# Substitutions in a minibinder against a putative Xre family protein

The target was a putative Xre family DNA-binding protein from *Dehalococcoides*.

Target sequence: MVRVELKREALEKNLIRQNCSKKELAYRIGVSRSYLSGVCSGRIEPSASMRQRFLEYFKCTFDDLFLIRDGEKCKTN

Starting minibinder: SPFTFEETKRAAERAVQAVANLFDDGIISPEESSKWLDRLDAALDEPDRKRRKRKRERILPKVGPFLAKALRKKAAREAKQAKNN

A model of the two together, with the target as the first chain:
């Protein structure tokens, strides 16, 4: 019923603060660049365990990097 | 058949999420995940209609059986983890 989305602007700010590219992030947390791109575009909804890898890397909280959206508006009446 | 344009796109998008889920669950390796995601993305993002159709025709018949096999591996692992049986 709900969907988790990555805050793209928040990710970019955190990458800048860490002097880190998306390529380096993908390498560090153990995902492919295609996986990371999919998360950034919304094509991939990351699991709880995968979200934890992002949060641990950036040492931030869920609300810093992710949001919860009610994603069923177009599928409900 | 493949005429349902949106069904073919949805099939590829569902495959992307399924591959991602299997990777997240530790069923498939980062390398396997990367190879499938790269090819599925190419089939979804290819701007040329003829090349996009060809890429989908190549990848969809292959990714389906791979996903089916990986899901059986996941089911077997979950059955094993029920150690109290």
């Amino acid at each position: 019923m709900v969907r988790v989305e990555l805050k793209r602007e928040a990710l970019e700010k955190n990458l800048i603060r860490q002097n880190c590219s998306k390529k380096e992030l993908a390498y560090r947390i153990g995902v492919s660049r295609s996986y990371l791109s999919g998360v950034c575009s919304g094509r991939i909804e990351p699991s709880a365990s995968m979200r934890q890898r992002f949060l641990e890397y950036f040492k931030c909280t869920f609300d810093d990097l992710f949001l919860i959206r009610d994603g069923e508006k177009c599928k409900t009446n | 058949s493949p005429f349902t344009f949106e069904e073919t796109k949805r099939a590829a998008e569902r495959a992307v999420q399924a591959v991602a889920n299997l990777f997240d669950d530790g069923i498939i390796s980062p390398e396997e995940s990367s190879k499938w995601l790269d090819r599925l993305d190419a089939a979804l993002d290819e701007p040329d209609r003829k090349r996009r159709k060809r890429k989908r025709e190549r990848i969809l018949p292959k990714v389906g059986p791979f996903l089916a096999k990986a899901l059986r591996k996941k089911a077997a692992r979950e059955a094993k983890q029920a150690k109290n049986n």

Every structure and binding outcome described here came from computation rather than experiment.

## 1. S34G and R58K

Binder Ser34, in helix 2, only grazed the target's Ser32, and Arg58, in helix 3, had no lasting contact. With S34G and R58K, predicted binding was stronger, and this candidate became the template, the design on which further substitutions were made. Gly34 brushed target Ser32 and Ser34, while Lys58 stayed clear. Such light contacts did not explain the gain.

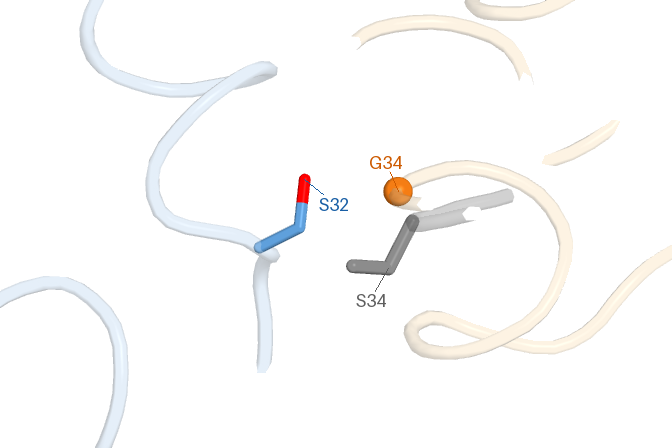
S34G near target Ser32, with the old side chain gray, the new one orange and target residues blue. These views use one predicted model apiece and draw its polar contacts as dashes; only those that persist from model to model count as bonds in the text.

## 2. F23D and D45S

Phe23, in binder helix 1, lay against target Val31, Tyr35 and Met50; Asp45, in helix 2, formed a salt bridge with target Arg43. The candidate scored far below the template. Asp23 scarcely reached Tyr35, and Ser45 offered Arg43 a hydrogen bond instead. A small carboxylate probably could not replace a ring on this hydrophobic patch, although the lost ion pair may have contributed.

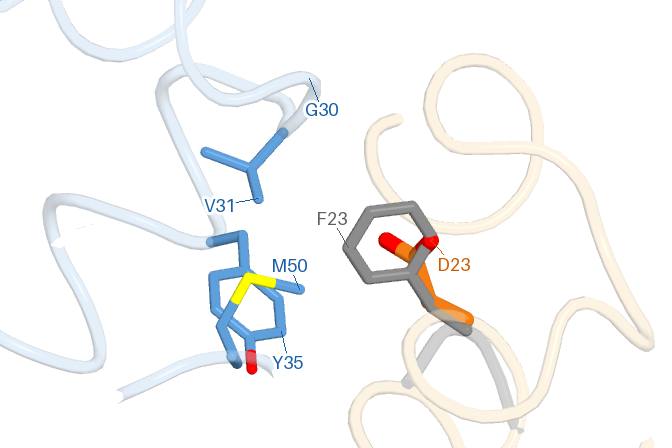
F23D with target Val31, Tyr35 and Met50.

## 3. D24R and D45N

Binder Asp24, in helix 1, hydrogen-bonded to target Tyr35 and to the side chain and backbone of Ser47, and rested against Met50. Replacing it and Asp45, the partner of target Arg43, was computed to be highly unfavorable. No reliable complex emerged. Arginine is long and donates hydrogen bonds, so it probably could not take over aspartate's role as an acceptor.

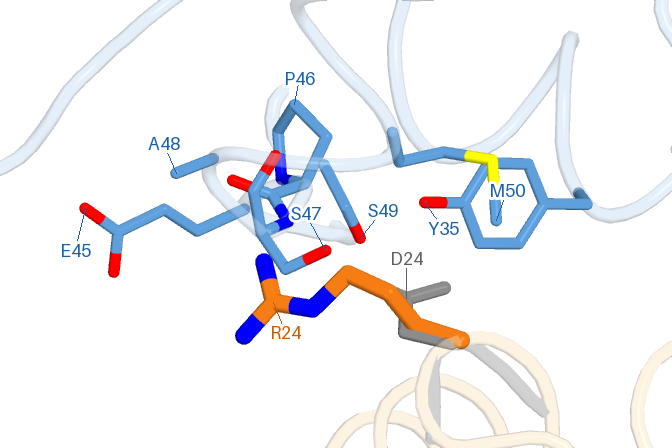
D24R overlaid on the template's pose, with target Tyr35, Ser47 and Met50.

## 4. A20W and P30N

Binder Ala20, in helix 1, sat against target Tyr35 and Ile44, whereas Pro30, in helix 2, skimmed target Gly30 and Ser32. Predicted binding was much weaker, and the binder's placement became uncertain. Tryptophan may have been too bulky for a space fitted by a methyl group, though its effect was not isolated.

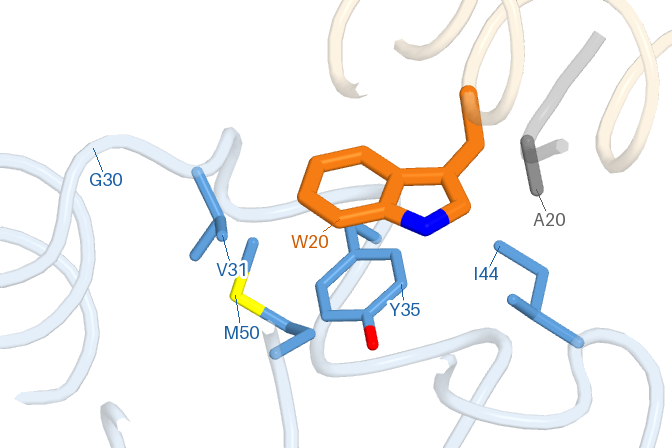
A20W with target Val31, Tyr35 and Ile44.

## 5. Q17E and L37I

Gln17, in binder helix 1, touched target Glu45 and hydrogen-bonded to its backbone. Leu37, in helix 2, nestled against target Ser34, Tyr35 and Ile44. The two substitutions were predicted to be very harmful, leaving no dependable binding mode. Either the added charge or isoleucine's branching near the backbone could have been responsible.

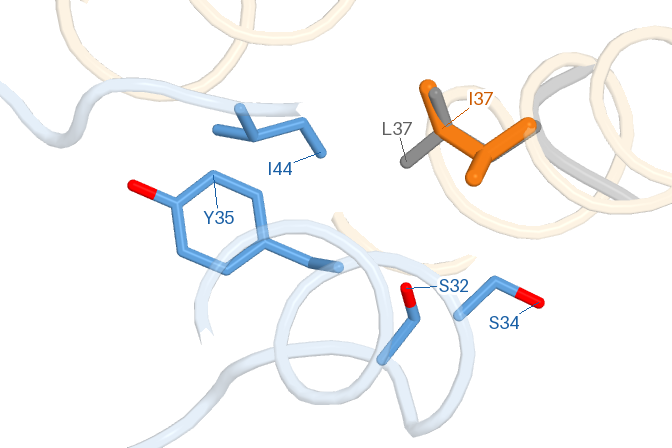
L37I overlaid on the template's pose, with target Ser34, Tyr35 and Ile44.

## 6. D24E and L37K

This candidate lengthened binder Asp24, the partner of target Tyr35 and Ser47, and placed a charge at Leu37, beside target Ile44. It scored far below the template and could not be positioned with confidence. Glutamate may have overreached the hydrogen-bonding site, and burying lysine's charge would probably have been costly.

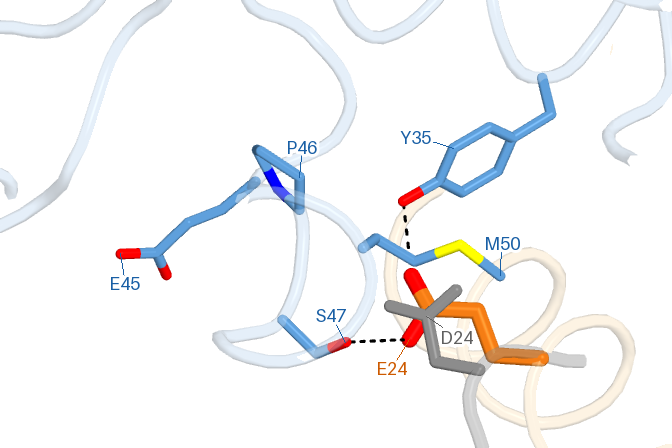
D24E with target Tyr35, Ser47 and Met50.

## 7. Q17E

Here only binder Gln17, bonded to the backbone of target Glu45, was replaced. The substitution was computed to be strongly unfavorable, and the complex was poorly defined. Glutamate has nearly the same shape but lacks the amide's hydrogen-bond donor, and it may also have been repelled by Glu45. Q17E alone could therefore account for candidate 5.

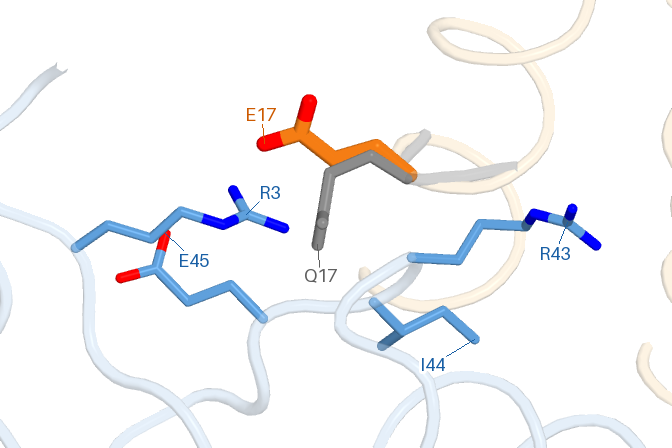
Q17E overlaid on the template's pose, with target Arg43, Ile44 and Glu45.

## 8. L37M and D41V

Both substitutions lay in binder helix 2, where Leu37 met target Ser34, Tyr35 and Ile44, and Asp41 formed a salt bridge with target Arg43. Predicted binding fell sharply. Met37 kept leucine's partners, but Val41 gave up the bridge and leaned on target Ser34. Binder Ala20 also lost Ile44, while Phe23 lost its contact and Asp24 its hydrogen bond with Tyr35, suggesting that the disturbance spread to helix 1.

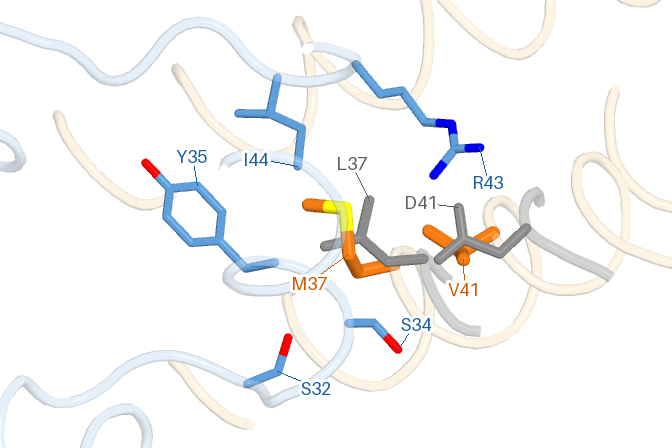
L37M and D41V with target Ser34, Tyr35, Arg43 and Ile44.

## 9. P30K

Binder Pro30 had only fleeting contact with target Gly30 and Ser32. Its replacement by lysine was predicted to be helpful, and the candidate became the template, retaining S34G and R58K. Lys30 settled against target Val31 and Ser32. Its long, flexible side chain probably covered loop surface beyond the reach of proline's ring.

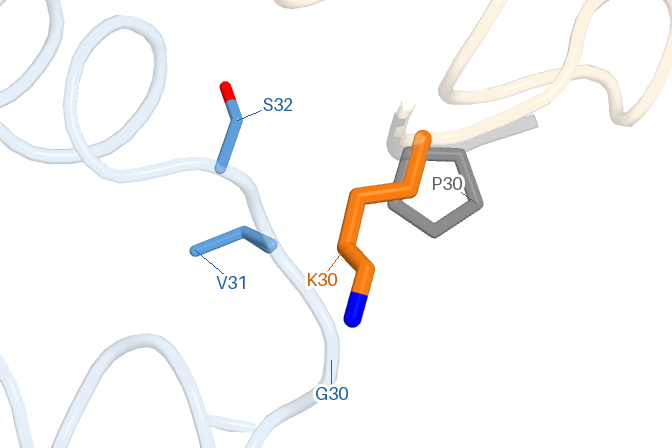
P30K with target Gly30, Val31 and Ser32.

## 10. Q17K and F23Y

These substitutions altered binder Gln17, at the backbone of target Glu45, and Phe23, on target Val31, Tyr35 and Met50. The candidate scored far below the new template, with no trustworthy arrangement of the chains. Although lysine is opposite in charge to Glu45, it may not have reproduced the amide's bonding geometry; the added hydroxyl at position 23 was another possible cause.

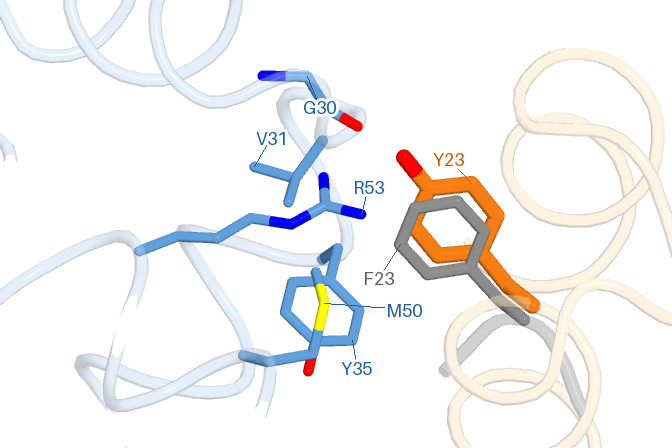
F23Y overlaid on the template's pose, with target Val31, Tyr35 and Met50.

## 11. D24N and D45S

Two binder charges were removed, those of Asp24, bonded to target Tyr35 and Ser47, and Asp45, paired with target Arg43. Predicted binding was weaker. Asn24 preserved the packing and the Tyr35 bond but lost the bonds to Ser47, which probably needed a carboxylate. Ser45 again hydrogen-bonded to Arg43, and binder Val16 lost contact with that arginine. The steeper decline of candidate 2, which shared D45S, thus pointed toward F23D.

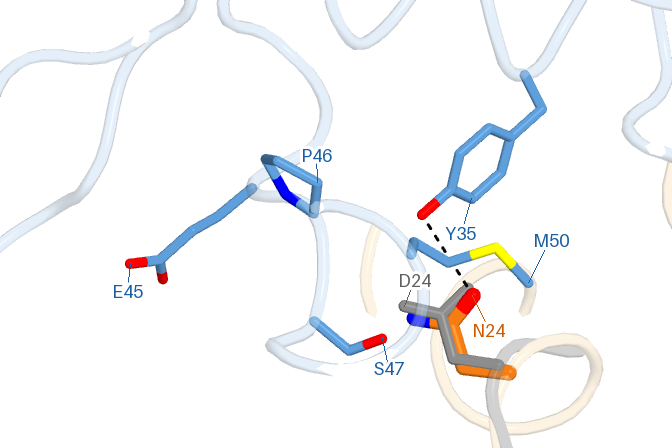
D24N with target Tyr35, Ser47 and Met50.

## 12. L44E

Leu44, in binder helix 2, lay along target Arg43. Glutamate here was predicted to be severely harmful, and no convincing complex was obtained. A new ion pair might have been expected, but the substitution probably stripped nonpolar cover from the arginine and crowded another acid beside binder Asp41 and Asp45.

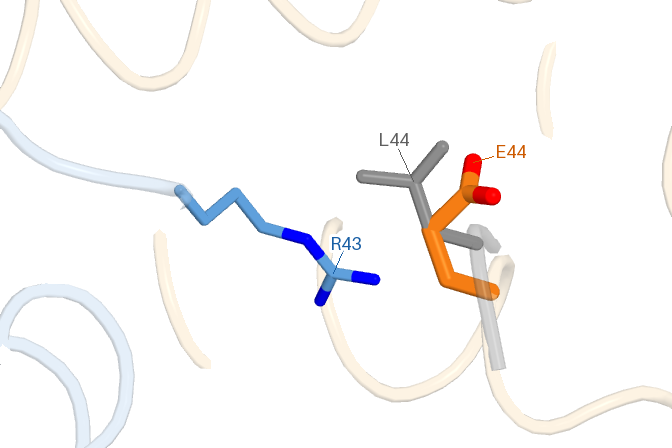
L44E overlaid on the template's pose, with target Arg43.

## 13. F23Y and L44Y

Tyrosine replaced both binder Phe23, on target Val31, Tyr35 and Met50, and Leu44, on target Arg43. The pair was computed to be unfavorable. Tyr23 hydrogen-bonded to the backbone of target Gly30 but lost Val31. Tyr44 kept Arg43 and reached the target's terminal Thr76 and Asn77, bonding to the latter through its own backbone. Binder Lys9 and Arg52 also met Asn77, and Asp41 bonded to target Ser34, but the Asp45 salt bridge disappeared. The added contacts apparently did not repay those lost.

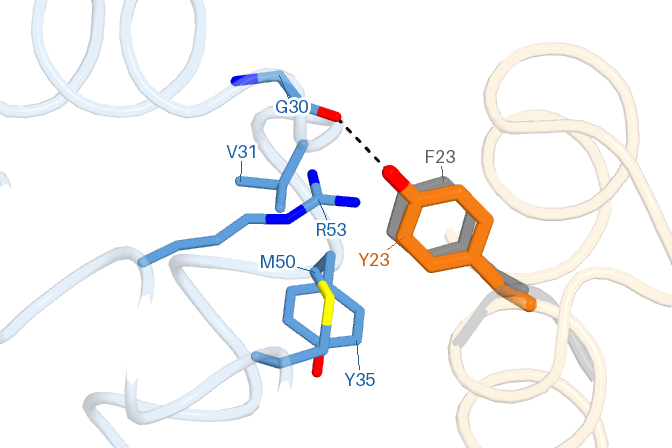
F23Y with target Gly30, Val31, Tyr35 and Met50.

## 14. K30Y and L37I

Binder Lys30 rested on target Val31 and Ser32, and Leu37 on target Ser34, Tyr35 and Ile44. With both replaced, predicted binding was far weaker. Tyr30 retained lysine's partners and added target Gly30, whereas Ile37 no longer reached Ile44. That gap suggested leucine's shape mattered, although tyrosine could not be excluded as a cause.

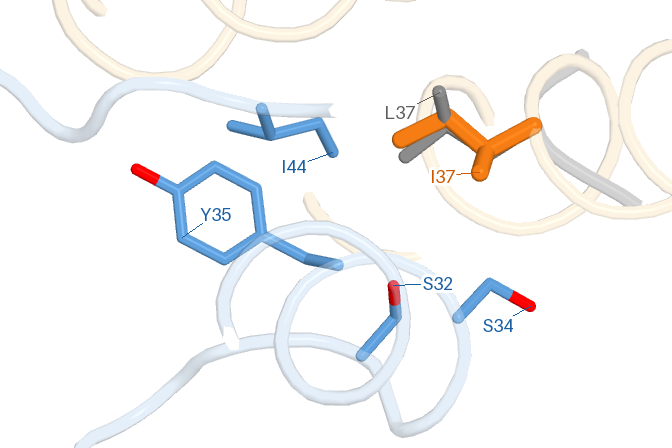
L37I with target Ser34, Tyr35 and Ile44.

## 15. D38P

Asp38, in binder helix 2, hydrogen-bonded to target Ser34. Proline at this position was computed to be very unfavorable, and the binder's location was left in doubt. Besides removing that bond, proline lacks a backbone amide hydrogen and probably distorted the helix carrying Leu37 and Asp41.

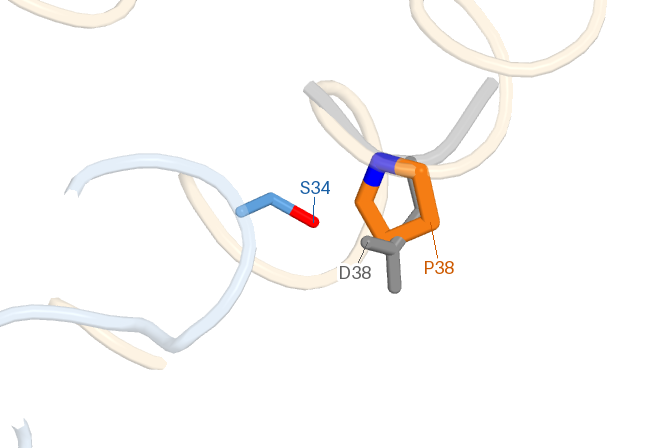
D38P overlaid on the template's pose, with target Ser34.

## 16. Q17M and F23M

Methionine replaced binder Gln17, at target Glu45, and Phe23, on the patch around target Tyr35. The candidate scored far below the template and yielded no credible docking. Methionine cannot donate a side-chain hydrogen bond and lacks a flat ring, so both sites may have suffered.

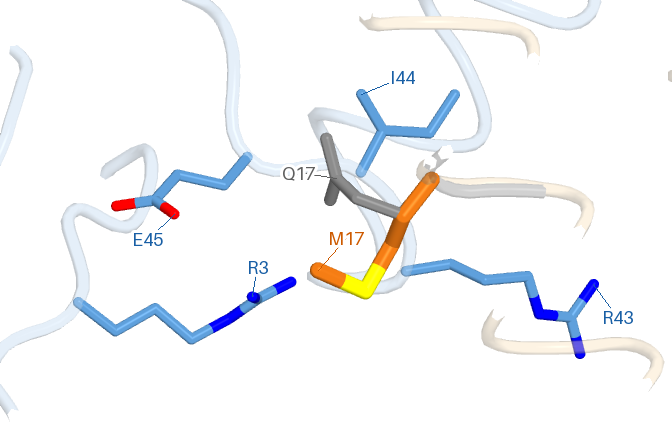
Q17M overlaid on the template's pose, with target Arg43, Ile44 and Glu45.

## 17. A20G and L37R

Binder Ala20 and Leu37 both contacted target Tyr35 and Ile44, from separate helices. These substitutions were predicted to be highly harmful, and the model did not settle on a reliable complex. Glycine probably left a gap and loosened helix 1, while arginine brought charge into a nonpolar contact.

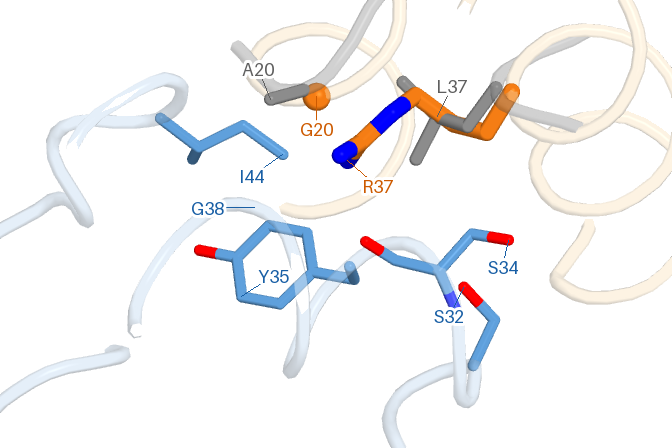
L37R and A20G overlaid on the template's pose, with target Ser34, Tyr35 and Ile44.

## What the predictions favored

The best design was candidate 9, carrying S34G, R58K and P30K. It scored far above the starting design, and its interface was predicted with confidence.

Final sequence: SPFTFEETKRAAERAVQAVANLFDDGIISKEESGKWLDRLDAALDEPDRKRRKRKREKILPKVGPFLAKALRKKAAREAKQAKNN

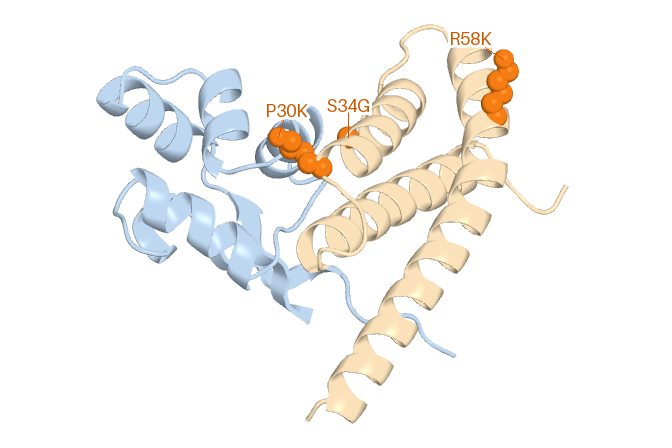
The final complex, with the target pale blue, the binder pale orange and side chains differing from the start as orange spheres.

The predictions favored a nonpolar center on the binder: small Ala20 and leucine-shaped Leu37 against target Tyr35 and Ile44, Val16 beside Arg43 and Ile44, and the Phe23 ring over Val31, Tyr35 and Met50. Around it, they favored the Gln17 amide at the target's Glu45 backbone, the short Asp24 carboxylate at Tyr35 and Ser47, and Asp38 at Ser34. Target Arg43 was best served by the Asp41 and Asp45 charges together with nonpolar Leu44.

The computed gains came from the periphery, including a long Lys30 against target Val31 and Ser32. Single substitutions argued against glutamate at binder positions 17 and 44 and proline at 38. Paired substitutions argued, less directly, against adding charge or bulk to the center and against neutralizing the interface aspartates.